# Fitting a minibinder to an alkyl sulfatase C-terminal domain

How can a small protein cover a greasy surface that has charged groups scattered through it? Nonpolar side chains gain from being hidden from water, while charged ones pay for burial unless they find a partner. This site, on an alkyl sulfatase C-terminal domain-containing protein from Actinomycetes, presented both kinds side by side.

The target sequence: MPADLLFDFAAVHINGKAAEGVDLRINLNFVAPGSQSGEPWHMWVRHGVLNARPGQADDAQLTVTGPKAALVALLLDPGHAAETIAKHSLPTDGDVSVLEILAGVTDTFDPQFNIVIP

The starting design, a 74-residue minibinder: NSEEEKERMLKELEKMRKELRKAREELDELYDSGNYDPEKYERLSKEYYRLKKEYRIALDEFFRKFFAEELRNQ

Modelled complex:
Amino acid sequence: MPADLLFDFAAVHINGKAAEGVDLRINLNFVAPGSQSGEPWHMWVRHGVLNARPGQADDAQLTVTGPKAALVALLLDPGHAAETIAKHSLPTDGDVSVLEILAGVTDTFDPQFNIVIP
Amino acid sequence: NSEEEKERMLKELEKMRKELRKAREELDELYDSGNYDPEKYERLSKEYYRLKKEYRIALDEFFRKFFAEELRNQ
């Protein structure tokens, strides 16, 4: 899954009304297992709209690094973000509680199965 | 075959994505510019939310069909 498709999915599931007062910024570094280099992205939610761009933001409240499958699960199911981080031992830097805020303003995607990354 | 269906859906999604991204960026730029035009803001906002709704429906359908395959390919 391309990273920009992932962020588009996250963007269209933001509840614009619920997110009106939210202002959050998160770095996501997609890395292959055993690699030192990654694909850096940052996302932000403001004015009810999620945007994302390549690169890292210096003012991000949280940076999460890990394999694409784990970061996909994190963004598609932010209500279980703490479980995903623990299950995959994802390196984090900053305020993990912003993922709870993100979960609170994300409409539920129901694929008629659990979104669980093995 | 399902690979051909998946490719066709991805091409349609790509077209919708480009339109939504353009509308999203124009709206964000207008908000940040301080160069407010209320008629332009109303028009861009309506277009953004119309495209967002249409793209969400199409993207949800794609994920319902191919989501497990996308996870396995990670």

The binder laid two helices across the site. The first offered arginines to the target's D4 and D8, and aspartates to its R46. The second ran over the target's F9, V12, H13 and F109. Each candidate was made from the best design so far, called the reference, and compared with it. All structures and binding outcomes here were computed, and none came from measurement.

1. The first candidate changed L to I at position 13, A to V at 58 and R to M at 64. It probably binds much more strongly, and it became the reference. In the second helix, the binder's R64 had only grazed target P111, whereas M64 lay against target F109 and I115. Binder I13 brushed target L5, and V58 made no lasting contact. A flexible, nonpolar methionine plausibly suited that greasy patch better than a charge did, though the three replacements were never separated.

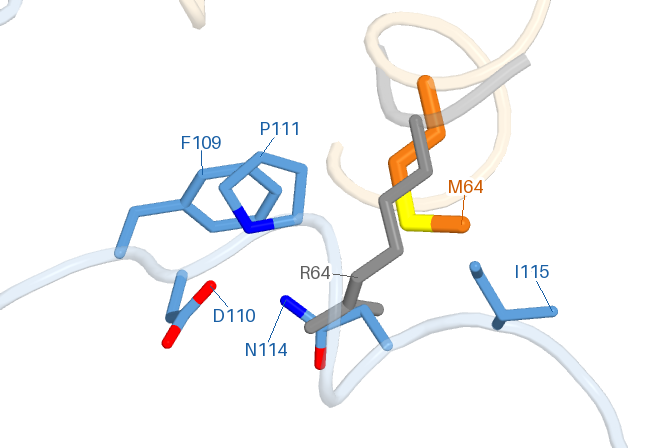
R to M at position 64 near target F109, P111 and I115, with the old side chain gray, the new one orange and target residues blue. These views use one predicted model apiece and draw its polar contacts as dashes; the text follows the consensus of the predictions, so the two can differ.

2. Next came E to K at position 39. For predicted binding this was inconsequential, and the reference stayed. Neither side chain, early in the binder's second helix, made steady contact with the target, so the reversed charge had no obvious partner to gain or lose.

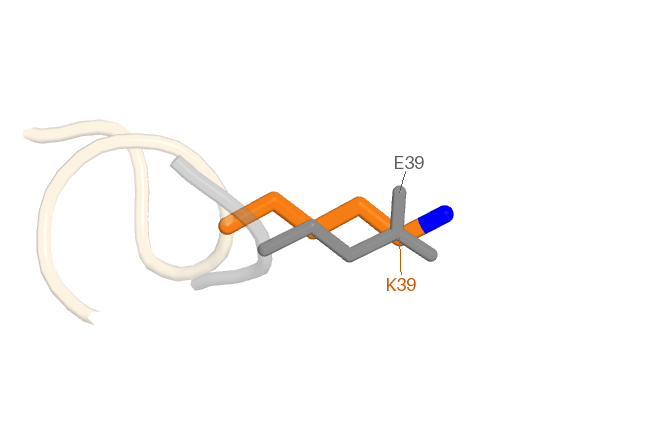
E to K at position 39, with no target residue near enough to draw.

3. Given L to N at position 59, the model expected diminished binding, and the replacement was dropped. The binder's leucine had rested on D8, F9 and V12 of a target helix, and asparagine kept only F9. Binder Y55 also lost its hydrogen bond to target D8. A polar amide was probably a poor cover for this largely nonpolar spot.

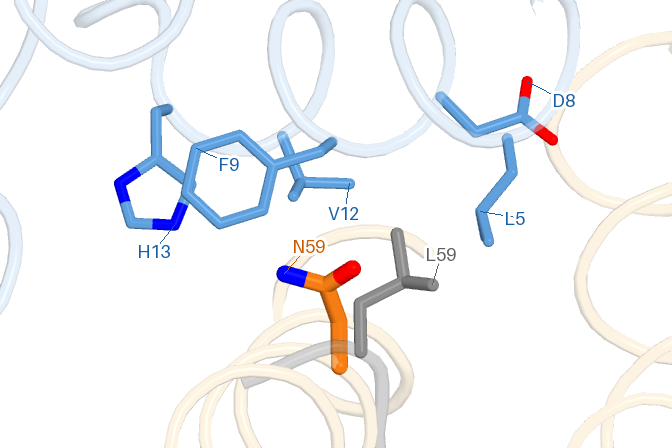
L to N at position 59, beside target D8, F9 and V12.

4. This candidate combined R to I at position 17, L to G at 20, E to Y at 25 and L to E at 59. The set was a large predicted loss for binding and was discarded. Binder I17 touched target L5 and D8 but could not reproduce arginine's salt bridges to D4 and D8. Binder E59 put a charge against target F9 and V12, G20 gave up a light touch on V12, and Y25 reached target N51. The binder also shifted on the target. Lost charge pairing, a buried acid and a helix-loosening glycine could each have contributed.

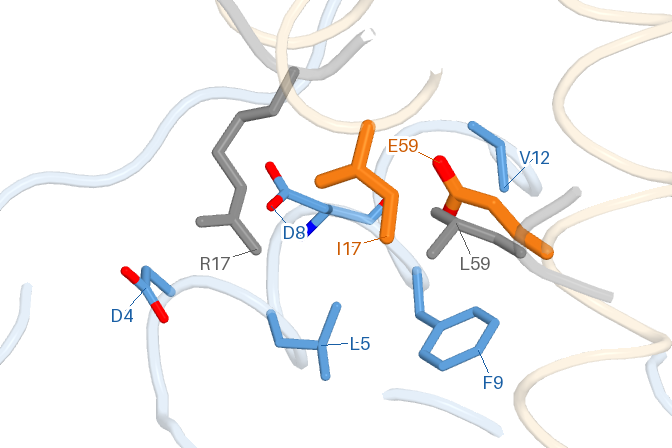
L to E at position 59 and R to I at 17, with target D4, L5, D8, F9 and V12.

5. The variant with F to Y at position 67 probably binds about as strongly as the reference, which was retained. Both rings, late in the binder's second helix, leaned on target M1. The added hydroxyl apparently neither found a partner nor got in the way.

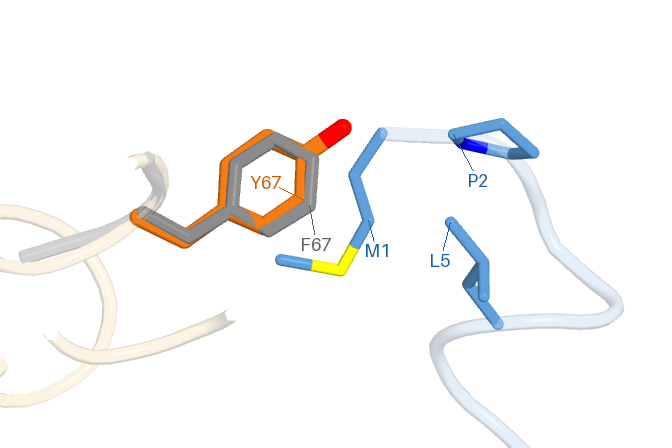
F to Y at position 67, near target M1, P2 and L5.

6. The next replacement was R to S at position 24. It was beneficial for predicted binding and gave a new reference. The binder's arginine had stretched from the first helix across target V49 and N51, hydrogen bonding to N51 and the L50 backbone. Serine kept just the N51 bond, while binder R17 settled against target D4. Fewer contacts at position 24 do not explain an improvement, but a short side chain may have reached this strand with less crowding and less motion to freeze.

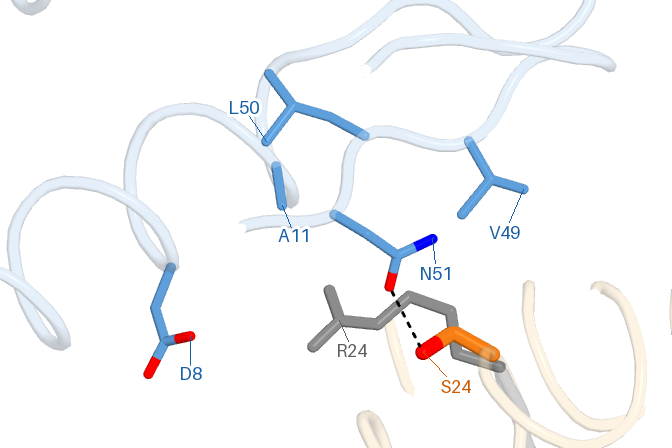
R to S at position 24, beside target V49, L50 and N51.

7. Given L to F at position 27, D to G at 28 and L to Y at 59, the model expected greatly diminished binding, so none was kept. Binder F27 gained contact with target H47 and V49, but G28 surrendered the salt bridge to target R46. Binder Y59 touched target D8 and F9 without V12, and neighbouring Y55 lost its hold on D8. Tyrosine may have been too bulky there, although the glycine could also have weakened the first helix.

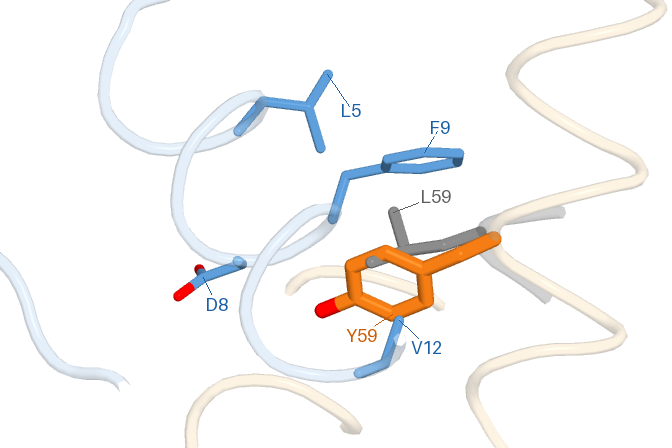
L to Y at position 59, among target L5, D8, F9 and V12.

8. Here the replacements were N to S at position 1, E to A at 29, Y to E at 41 and Y to F at 55. Together they were a predicted gain for binding, and this candidate became the reference. Binder positions 1 and 29 made no steady target contact, and 41 lost only a faint one with target H47. Binder F55 still lay on target D8 and V12, without tyrosine's hydrogen bond to D8. That bond was evidently dispensable in this combination. Alanine's preference for helices may have helped, but the contacts gave no clear cause.

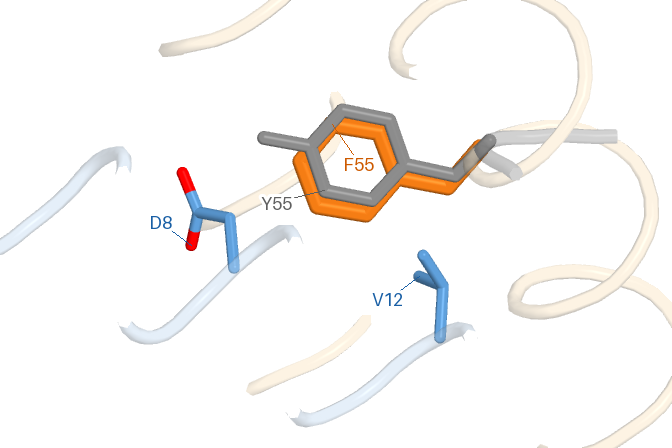
Y to F at position 55, against target D8 and V12.

9. A variant with L to F at position 10, R to Q at 17, F to A at 63 and A to G at 68 probably binds far less strongly, and it was set aside. Binder F63 had covered target M1, L5 and F9, whereas alanine reached only F9. Binder F10 lost leucine's contact with target L5, and Q17 offered target D8 a hydrogen bond in place of a salt bridge. Position 68 made no steady contact either way. Thinner nonpolar cover and weaker charge pairing were both plausible causes.

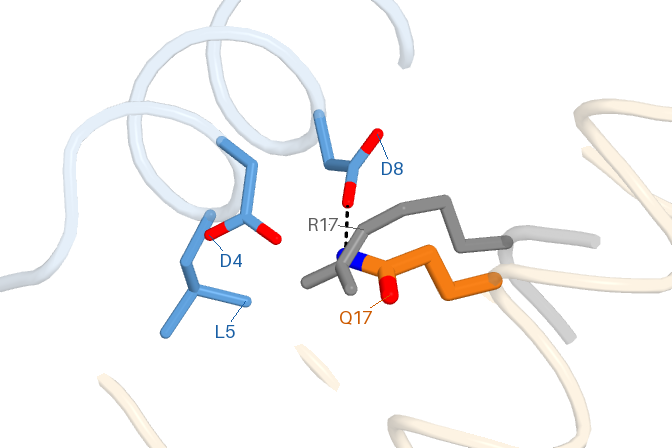
R to Q at position 17, near target D4, L5 and D8.

10. Then came Y to K at position 31. Its effect on predicted binding was negligible, and the reference stood. The binder's lysine lay against H47, in a target loop, as tyrosine had, presumably using its hydrocarbon stem. Binder D32 gained a hydrogen bond to H47, while binder S24 and Y49 lost theirs to target N51 and the G48 backbone.

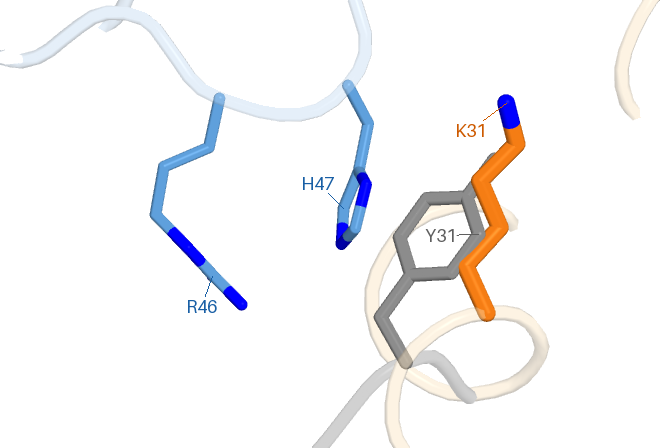
Y to K at position 31, beside target R46 and H47.

11. With R to A at position 17, Y to L at 31 and L to I at 59, the model expected weaker binding, and the candidate was not adopted. Binder A17 scarcely reached target D8, although binder R21 picked up a salt bridge to it. Binder L31 kept the contact with target H47, and I59 moved toward target L5 and off V12. Removing the arginine was a likely cost, but the reshaped side chain at 59 could have shared the blame.

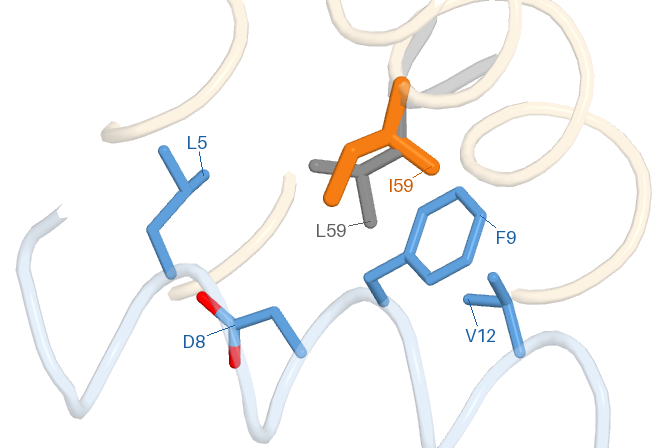
L to I at position 59, with target L5, D8, F9 and V12.

12. K to R at position 52 was predicted to be binding-neutral, so lysine stayed. The binder's K52 had rested on target V12 and hydrogen bonded to the I14 backbone. Arginine did the same and added bonds to the target's A11 and V12 backbone. These may have merely replaced bonds to water, or been offset as binder Y49 lost contact with target G16.

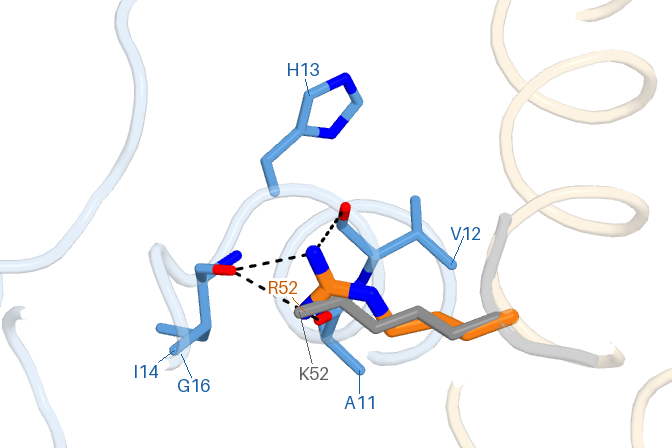
K to R at position 52, near target A11, V12 and I14.

13. The variant with Y to F at position 36, K to G at 53 and L to V at 59 probably binds about as strongly as the reference, which again remained. Binder positions 36, in the connecting loop, and 53 made no steady target contact. Binder V59 preserved leucine's contacts with target D8, F9 and V12, suggesting that a smaller aliphatic side chain could do the same job.

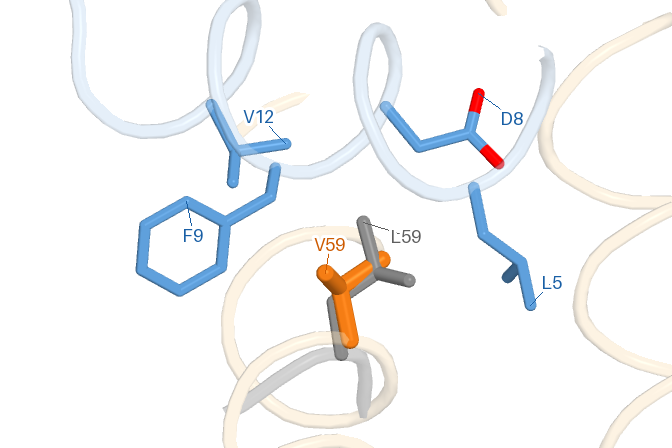
L to V at position 59, against target D8, F9 and V12.

14. This candidate carried R to H at position 17, E to A at 25 and E to K at 70. The combination was harmful to predicted binding and was dropped. Binder H17 still touched target D4 and D8, but histidine is mostly uncharged, and the D8 salt bridge became a hydrogen bond. Binder A25 lost the salt bridge to target R53, and K70 left target M1. Binder L71 also came off target F9 and F109, so the cost may have been spread over both helices.

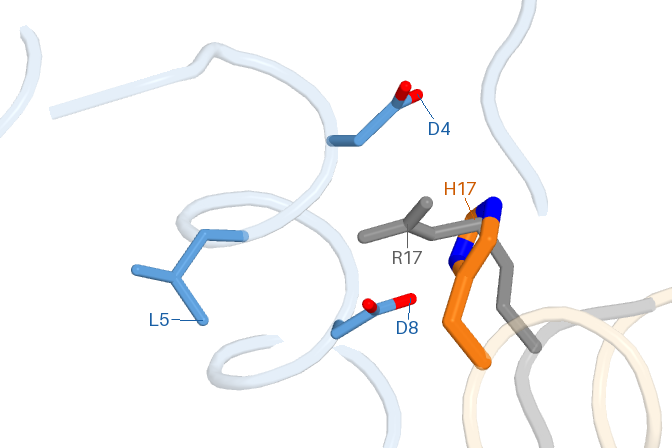
R to H at position 17, beside target D4, L5 and D8.

15. Given D to N at position 32, F to L at 55 and L to K at 71, the model expected sharply diminished binding, and the reference was kept. Binder N32 reduced the salt bridge with target R46 to a hydrogen bond, and L55 held target V12 but not D8. Binder L71 had lain on target F9 and F109, while lysine only skimmed V116. A charge was probably unwelcome on those rings, though all three replacements weakened contacts.

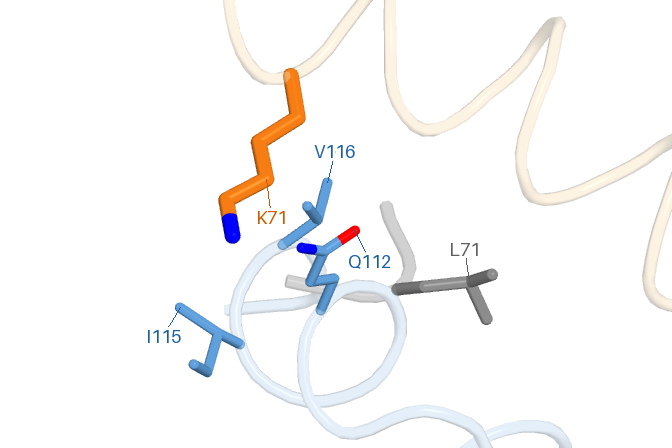
L to K at position 71 near target Q112, I115 and V116, with the old binder overlaid on the new pose.

16. E to Q at position 25, K to L at 52 and F to W at 63 were together binding-neutral in the prediction, and were not carried forward. Binder Q25 lost the salt bridge to target R53, and L52 kept target V12 without the backbone bond to I14. Binder W63 retained target M1, L5 and F9 and extended to L6 and L76. The larger ring may have offset the polar losses, or each change may have mattered little.

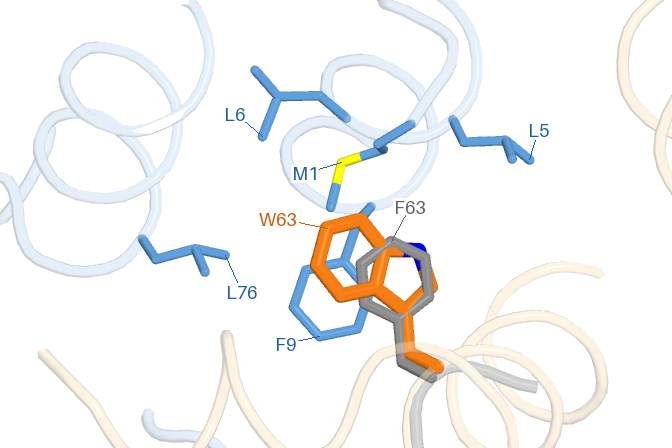
F to W at position 63, among target M1, L5, L6, F9 and L76.

The best design overall was candidate 8, which also carried the replacements from candidates 1 and 6. It was predicted to bind far better than the start, with a confidently modelled interface.

The final sequence: SSEEEKERMLKEIEKMRKELRKASEELDALYDSGNYDPEKEERLSKEYYRLKKEFRIVLDEFFMKFFAEELRNQ

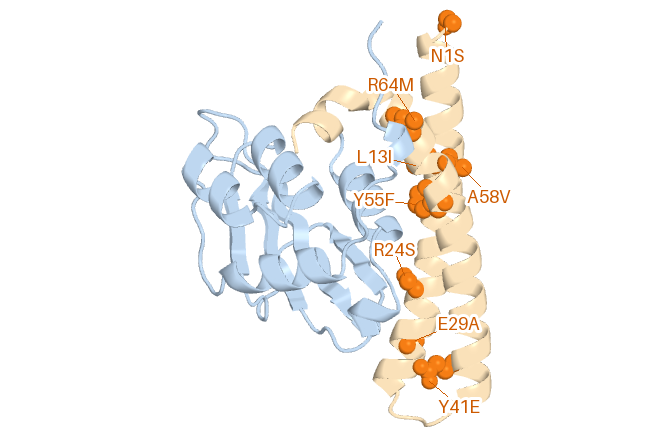
The final complex, with the target pale blue, the binder pale orange and side chains that differ from the start as orange spheres.

For this target, the predictions favored a nonpolar face along the binder's second helix. Binder F55 and L59 covered the target helix around D8 and V12, F63 and F67 covered target M1 and L5, and M64 and L71 met target F109. Position 59 appeared to want a modest aliphatic side chain: leucine served, valine was tolerated and asparagine alone hurt. Candidates with a large ring at 63, or tyrosine at 67, held their ground.

Around that face, the predictions favored complementary charges, especially binder R17 against target D8, and more tentatively binder D32 against target R46. Every candidate that replaced either fared worse, though always with other changes present. The final model also paired binder R56 with target D107 and binder D60 with target H13, but neither was varied. At binder position 24, small, polar serine was preferred to arginine, while 31, 39 and 52 accepted the alternatives tried singly.

The clearest thing to avoid, by these predictions, was a polar side chain like asparagine at binder position 59. Combined replacements also cautioned against a charge at 59 or 71, a bulky ring at 59 and a small residue at 63. Extra hydrogen bonds alone were no guarantee of better predicted binding.